# Changes to a minibinder against a Bacillales SDR oxidoreductase

The target was an SDR family NAD(P)-dependent oxidoreductase from Bacillales.

Target sequence: MFQHISLDTEPEGIYVINNAGVLAPNGPIDQNKTEDMIENLQVNLIAPMVITSHFVKHTKHIKTDKRIMNISSASAKYLLPSQSCYSTSKAALDSFSKSISLEQADQPYPVKIAAVYPGVIDTQLQTEIRSVRKEDFPTVDQFIQLEKEGRLQSAEVTAHLLIDLLNSEEFGQPPVVENLVPISG

Starting binder sequence: RRRRYRDFLVRILARFLPPLPANLDGDHYIAIVIVRYPDDDGWRYRIFVLYSRPDNGEITATVDVEER

Folding the sequences together gives this model.
């Protein structure tokens, strides 16, 4: 996994963004398929945990700035019916991020880690677009195009905020960032 | 120069923000790794995109080389 980080020169920083975001399964708990719940946890939680484990192990002898940003969700904290698996995986990711932050605090070249709530890009707009049927193409296509264009702009704005946060001097404290705000400079 | 590199990273991240569609083979994009190096006029980056295969959970990487 991180064997490909064999470096020709000394790096100034190594950063990981765990940006997994499988929303499914959506529905009452009795309608959730076991395999869909497993996949959700594998992508949203286990992959970030495994990536973090391998990153810390591979880079512990590298004297550089090391950061992990975990894309979480306000759904970890502000719960809605029919989102139990997604909310659970994101809440666990928040807890994992706090735990690693505590563990890294005493290291000479610590991995700074934070779970971040990205806000406006959280899930629901893509679900609405995926539910569009073929039957109403002309009118729905105009709305899809407008939402698609707005969503792309929102993704770029969110990415801008996330990159500014990742590069901030205070990154990693707090280990859960619930509100993205513009950082000047 | 620093702004150009930040704008490049923003464009890369915006492509991979959740929720992501699977790629054409059904793999999940799961992570981005960025390695930053010093350069005369700013920073140079190597970028790795990590995927998880749905059938076996195998994690694979692709390397994108940053421009100055």
């Amino acid at each position: 996994m991180f064997q490909h980080i064999s470096l020709d020169t000394e790096p100034e920083g190594i950063y990981v963004i765990n940006n997994a975001g499988v929303l499914a399964p959506n529905g009452p708990i009795d309608q959730n398929k076991t395999e869909d719940m497993i996949e959700n946890l594998q992508v949203n939680l286990i992959a970030p945990m495994v990536i973090t484990s391998h990153f810390v192990k591979h880079t512990k002898h590298i004297k550089t700035d090391k950061r992990i940003m975990n894309i979480s969700s306000a759904s970890a904290k502000y719960l809605l019916p029919s989102q139990s698996c997604y909310s659970t995986s994101k809440a666990a990711l928040d807890s994992f991020s706090k735990s690693i932050s505590l563990e890294q605090a005493d290291q000479p070249y610590p991995v700074k880690i934070a779970a971040v709530y990205p806000g406006v890009i959280d899930t629901q707009l893509q679900t609405e677009i995926r539910s569009v049927r073929k039957e109403d193409f002309p009118t729905v296509d105009q709305f899809i195009q407008l939402e698609k264009e707005g969503r792309l702009q929102s993704a770029e704005v969110t990415a801008h905020l996330l990159i500014d946060l990742l590069n901030s001097e205070e990154f990693g404290q707090p280990p859960v960032v619930e509100n993205l705000v513009p950082i000047s400079g | 120069r620093r702004r150009r590199y930040r704008d490049f990273l923003v464009r890369i991240l915006a492509r991979f923000l959740p929720p992501l569609p699977a790629n054409l083979d059904g793999d999940h994009y799961i992570a981005i790794v960025i390695v930053r190096y010093p350069d005369d006029d700013g920073w140079r980056y190597r970028i790795f995109v990590l995927y998880s295969r749905p059938d076996n959970g195998e994690i694979t990487a692709t390397v994108d080389v940053e421009e100055r």

All structures and binding outcomes here were predicted from modelled interfaces, and none was measured.

## Candidate 1: L20Q, P21G, V33L, F48Y

In the starting binder, L20 and P21 had no lasting target contact, V33 lay against target F2 and V16, and F48 against target H4. The candidate outperformed the start in silico and became the baseline.

L33 packed against target F2 and I5, while Y48 met I5 and hydrogen-bonded to the target S6 backbone. The added hydroxyl may have anchored this loop, although no change was isolated.

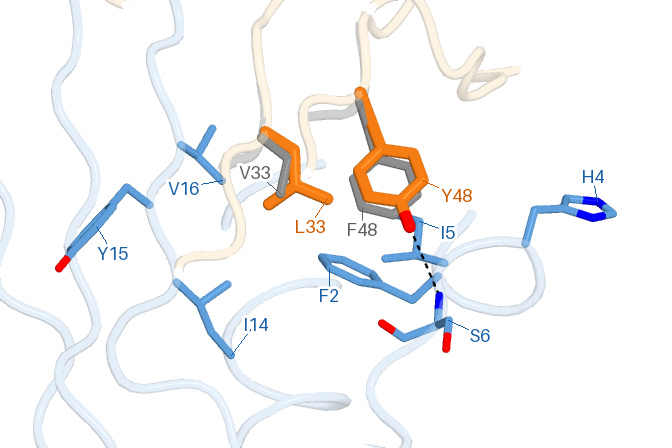
V33L and F48Y (old side chains gray, new orange) with target F2, H4, I5, S6 and V16 (blue). Only one of the repeated predictions is pictured each time, with dashes for its possible hydrogen bonds; some don't hold up in repeat predictions, and the text doesn't count them.

## Candidate 2: A31Q

Binder A31, in the first strand, rested against target N18. Glutamine was predicted to be harmful and was dropped.

Q31 added contact with target I51 and hydrogen bonds to the N19 and A20 backbone, but the pose shifted and binder H28 lost target E39 and V43. The longer side chain probably fitted only by displacing the binder.

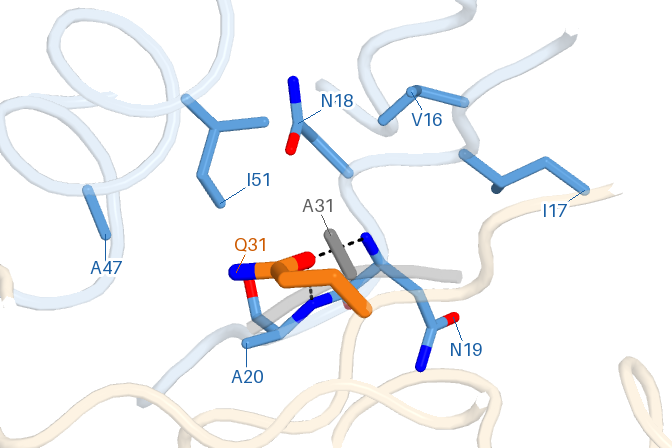
A31Q with target N18, N19, A20 and I51.

## Candidate 3: L17K, Y29W, I34L, Y37F

Binder L17 touched target T158, A159 and L162, Y29 hydrogen-bonded to target N19, and I34 paired with the target Y15 backbone. Binder Y37 engaged target S6, T9 and P11. The combination was expected to hurt greatly and was discarded.

The binder could not be placed reliably. A charge at the hydrophobic L17 site was a plausible cause, but could not be separated from the other changes.

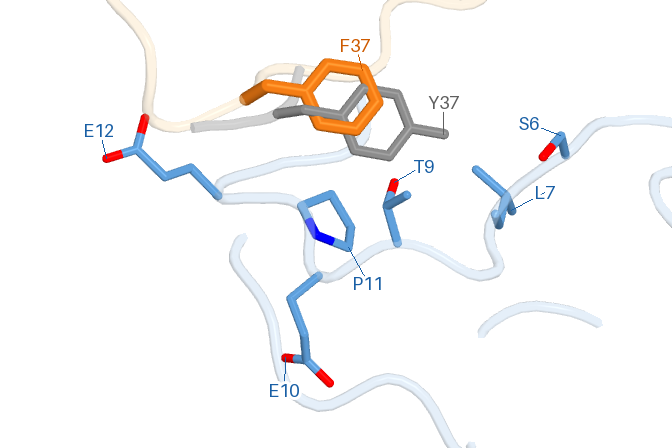
Y37F with target S6, T9 and P11.

## Candidate 4: I32M, I34F, Y48D

Binder I32 and I34 formed backbone hydrogen bonds with target I17 and Y15, respectively, and Y48 held target I5 and S6. This candidate underperformed in silico, so the baseline stayed.

Both backbone pairings survived and F34 reached target I17, but D48 made no lasting contact and the pose moved. Losing the tyrosine may have outweighed the extra packing.

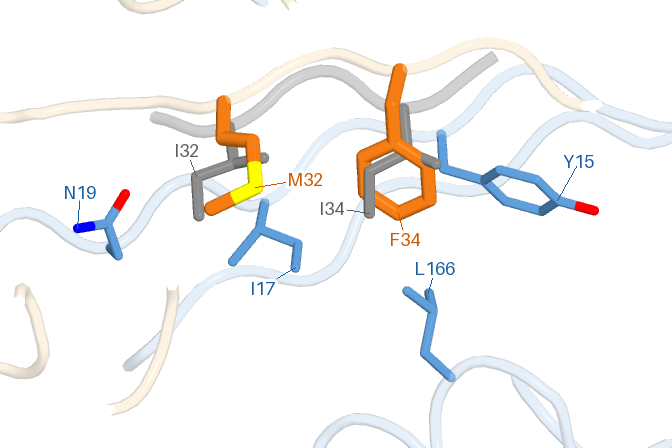
I34F and I32M with target Y15, I17 and N19.

## Candidate 5: Q20V, Y48F, I59V

Binder Q20 grazed target G21, Y48 held target I5 and S6, and I59 sat against target M1, V50 and I51. Predicted to be harmful, the changes were not kept.

None of the new residues kept a steady hold, and binder I30 lost its backbone bonds to target N19 and A20. Removing the hydroxyl at 48, shortening 59, or both probably loosened the sheet's fit.

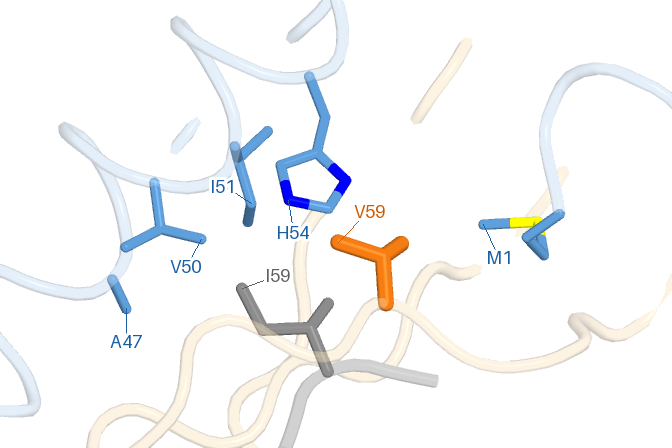
I59V with target M1, V50 and I51.

## Candidate 6: F16M, Y29E, L33I

Binder F16 made a backbone hydrogen bond to target N19, which binder Y29 also bonded, and L33 touched target F2 and I5. The set was predicted to be harmless but no better, leaving the baseline in place.

M16 kept the bond, I33 added target V16, and E29 disengaged. A new backbone bond from binder A31 to target N19 may have compensated.

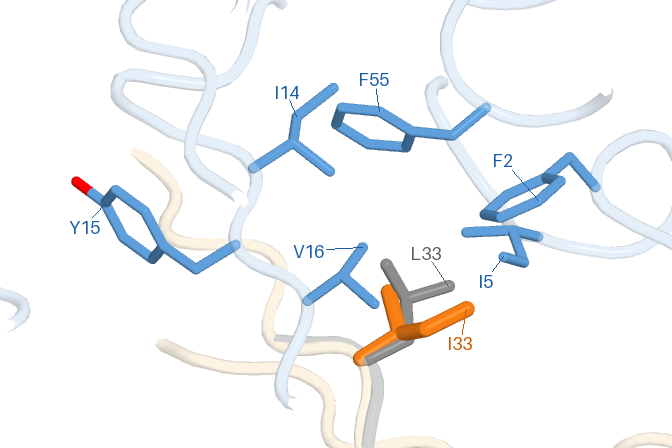
L33I with target F2, I5 and V16.

## Candidate 7: P18N

Binder P18, in a loop, only brushed target T123 and Q126. Asparagine was expected neither to help nor to hurt and was not adopted.

N18 settled against target T123, while binder P19 and Y29 lost packing with target G21 and N19. These small exchanges apparently cancelled out.

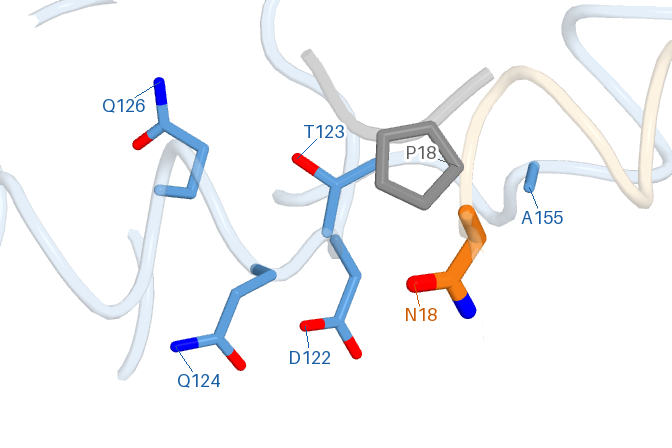
P18N with target T123 and Q126.

## Candidate 8: R6E, I34V, W43P, R46L

Binder R6 lightly touched target I163, D164 and N167, I34 paired with target Y15, W43 had no stable partner, and R46 skimmed target S6. In silico the candidate roughly matched the baseline, which was retained.

V34 preserved both pairing and packing with target Y15. The other positions remained marginal to the interface, which probably explained why even a charge reversal was tolerated.

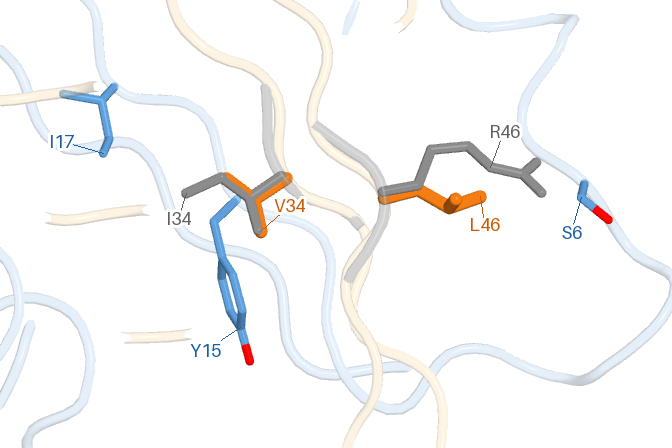
I34V and R46L with target S6, Y15 and I17.

## Candidate 9: L33A

Binder L33 lay against target F2 and I5. Trimming it to alanine was predicted to be harmless, though without benefit, and leucine stayed.

A33 made only glancing contact with target F2, I5, Y15 and V16. Bulk here therefore seemed dispensable, suggesting that V33L had not driven the gain in candidate 1.

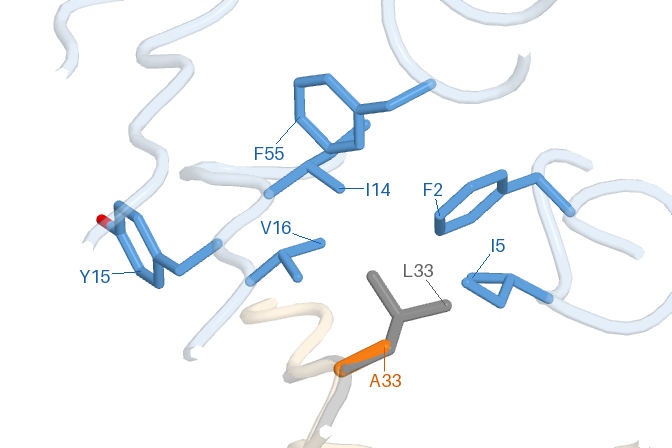
L33A with target F2, I5, Y15 and V16.

## Candidate 10: V10L

V10, on the binder helix, nestled against A159, H160 and I163 of a target helix. Leucine underperformed in silico and was rejected.

L10 held none of these contacts, binder L13 lost target L162, and binder I30 lost its backbone bond to target N19. Leucine was probably too long or poorly shaped for the space between the helices.

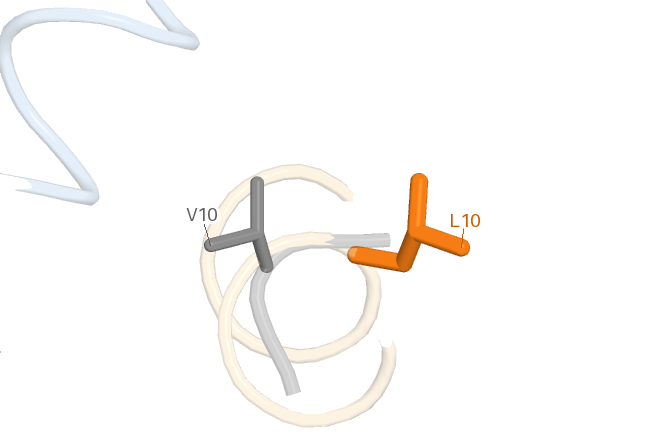
V10L, with the previous binder superimposed on the new pose.

## Candidate 11: I32L

Binder I32 met target I17 through backbone hydrogen bonding. The change was predicted to be helpful, and this candidate became the baseline.

L32 kept that pairing, while its neighbours L33 and I34 gained packing against target F55 and I17, respectively. Moving the side-chain branch away from the backbone may have let the strand seat more closely.

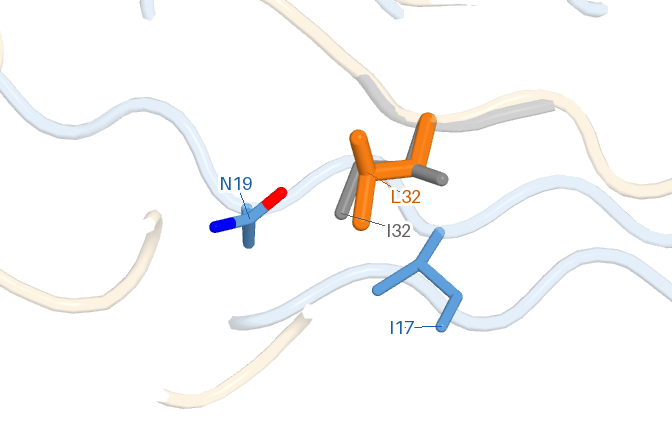
I32L with target I17 and N19.

## Candidate 12: R1M, I30V, V35I

Binder R1 had no lasting contact, I30 paired with target A20 and touched A20, A47 and I51, and V35 touched target L7. Together the changes were expected to help, and all entered the baseline.

V30 retained the pairing and its contact with target A47, I35 stayed on target L7, and binder M1 remained free. Binder I59 gained target A47, and the bond from binder Y48 to target S6 was seen again. A smaller residue at 30 may have let the sheet settle, though it was never tested alone.

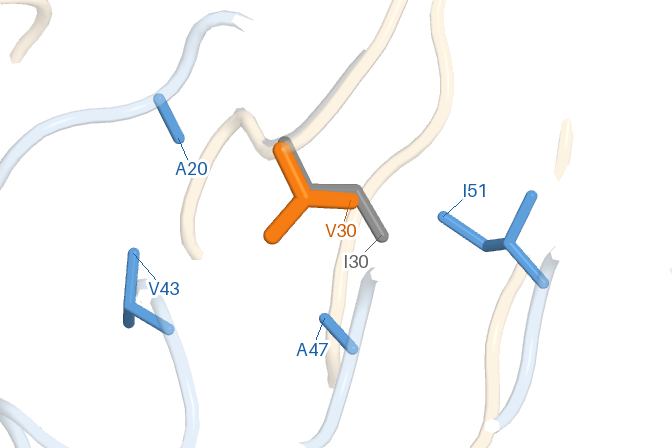
I30V with target A20, V43, A47 and I51.

## Candidate 13: F16A, H28Y, L50F

Binder F16 made a backbone bond to target N19, H28 engaged target E39 and V43, and L50 touched target M1 and I51. The candidate underperformed the new baseline in silico and was set aside.

Those contacts persisted, with Y28 adding target V22 and F50 adding target F2 and I5. However, binder V30 switched its pairing from target A20 to N19, and binder Y29 lost its hydrogen bond. The larger rings may have nudged the first strand out of position.

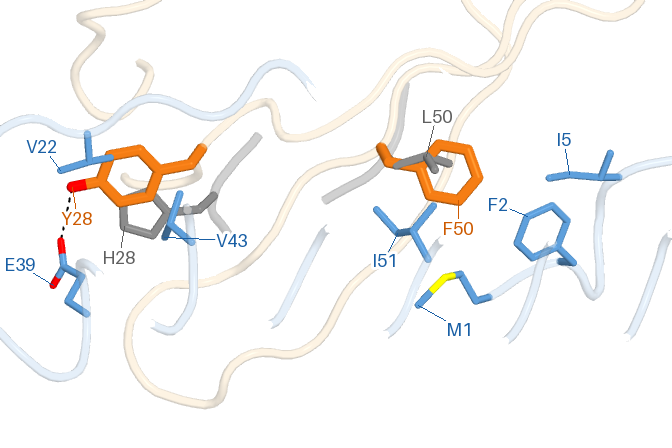
H28Y and L50F with target M1, F2, V22, E39, V43 and I51.

## Candidate 14: L32F, P38F, R46L, P54E

Binder L32 paired with target I17 and P38 rested on target E12, while R46 and P54 grazed target S6 and Q42. The set was predicted to be very harmful and was discarded.

F32 kept its pairing and reached target N19, which binder Y29 lost. F38 nearly left target E12, and E54 lay near the likewise negative target E39. Crowding and charge repulsion were plausible causes, whereas R46L had been tolerated in candidate 8.

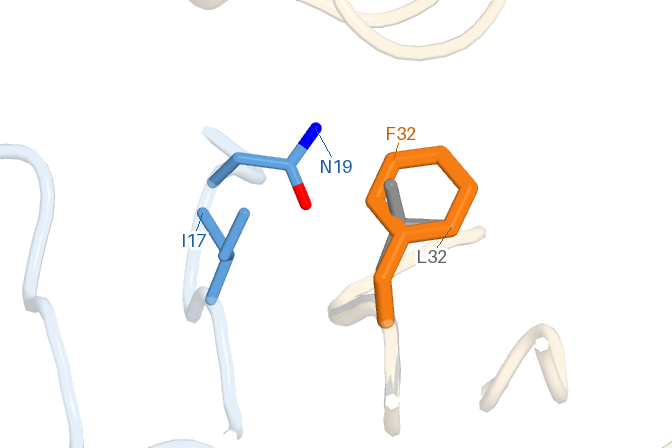
L32F with target I17 and N19.

## Candidate 15: V10I, P18E, L50F

Binder V10 touched target A159, H160 and I163, P18 touched target T123, and L50 touched target M1 and I51. These changes were expected to hurt, and the baseline stood.

I10 preserved valine's contacts and F50 added target F2. E18 moved onto target A155, which binder L17 lost. As in candidate 13, L50F coincided with loss of the binder Y29 hydrogen bond, hinting at a disturbed strand, although that bond had been dispensable in candidate 6.

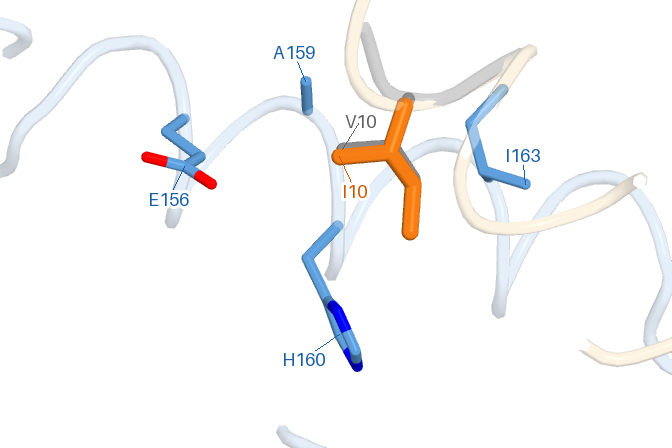
V10I with target A159, H160 and I163.

## Candidate 16: P18K, L32R, L33A, I59V

Binder P18 touched target T123, and L32 paired with target I17. L33 packed against target F2, I5 and F55, and I59 against target M1, A47 and I51. The candidate underperformed by a wide margin in silico and was dropped.

K18 took over target A155 from binder L17, R32 kept its pairing, A33 made only faint contact, and V59 lost target A47. Arginine may have suited the surroundings of hydrophobic target I17 poorly. L33A alone had seemed harmless, albeit on an earlier baseline.

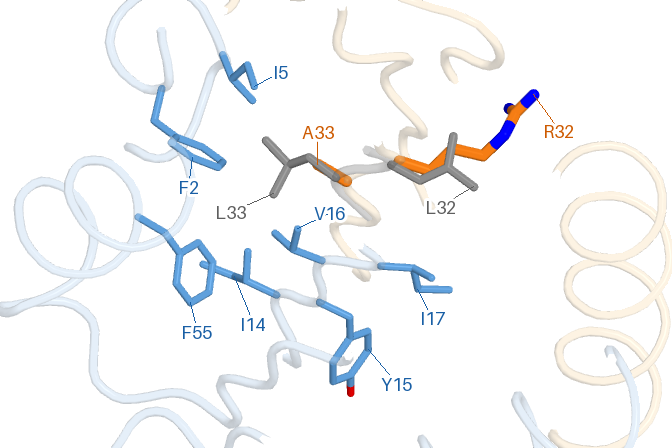
L33A and L32R with target F2, I5, I17 and F55.

## Candidate 17: P18E, N23V, R36P

Binder P18 touched target T123, and N23 had no stable partner. Binder R36 paired with the backbone of target E12 and G13, formed a salt bridge with E12 and hydrogen-bonded to Y15. The changes were expected to hurt severely and were not kept.

E18 added target A155 and a bond to the Q124 backbone, while V23 stayed free. P36 packed against target G13 and Y15, but of arginine's polar contacts it kept only the E12 backbone bond. Proline lacks both a backbone NH and a charge, making it the likeliest cause, though it was not isolated.

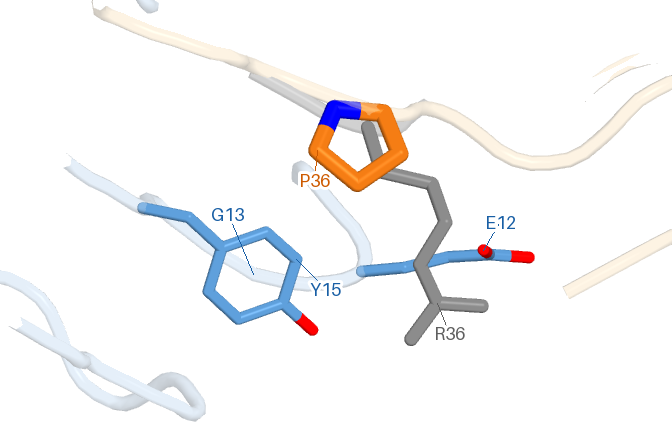
R36P with target E12, G13 and Y15.

## Final design: R1M, L20Q, P21G, I30V, I32L, V33L, V35I, F48Y

Candidate 12, which also carried the changes from candidates 1 and 11, was the best overall. It far outperformed the start in silico, and its interface was predicted with confidence.

Final binder sequence: MRRRYRDFLVRILARFLPPQGANLDGDHYVALLIIRYPDDDGWRYRIYVLYSRPDNGEITATVDVEER

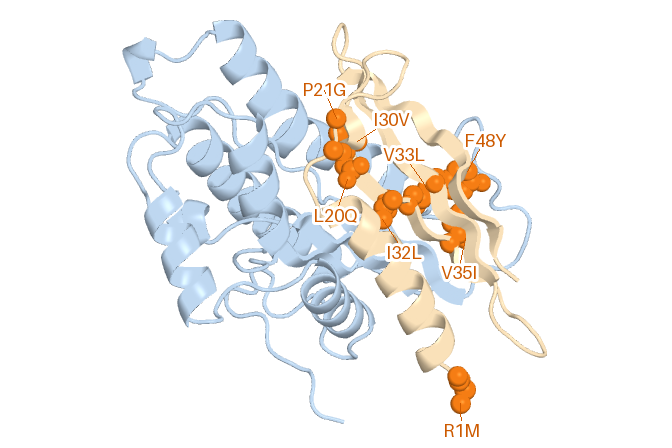
The final complex, with the target pale blue, the binder pale orange and side chains that differ from the start as orange spheres.

## What the predictions favored

The predictions favored a binder strand whose positions 30, 32, 34 and 36 paired with the backbone of target A20, I17, Y15 and E12/G13. Single changes supported alanine over glutamine at 31 and leucine over isoleucine at 32. Combined changes pointed to valine at 30, isoleucine or valine at 34 and arginine at 36, while position 33 tolerated several aliphatic sizes.

On the binder helix, hydrophobic V10, L13 and L17 covered the target helix around A159, L162 and I163. On the sheet, aliphatic L50 and I59 met target M1 and I51, Y37 and Y48 offered hydrogen bonds to the target S6 backbone, and H28 bonded to target E39.

The clearest changes to avoid were V10L and A31Q, each predicted to be harmful alone. Less certainly, because they appeared only in combinations, the predictions disfavored charge at binder positions 17 and 18, methionine, phenylalanine or arginine at 32, proline at 36, loss of tyrosine at 48, phenylalanine at 50, glutamate at 54 and valine at 59. Added bulk often brought new contacts, but the predictions generally preferred side chains that left the strand pairing and helix packing undisturbed.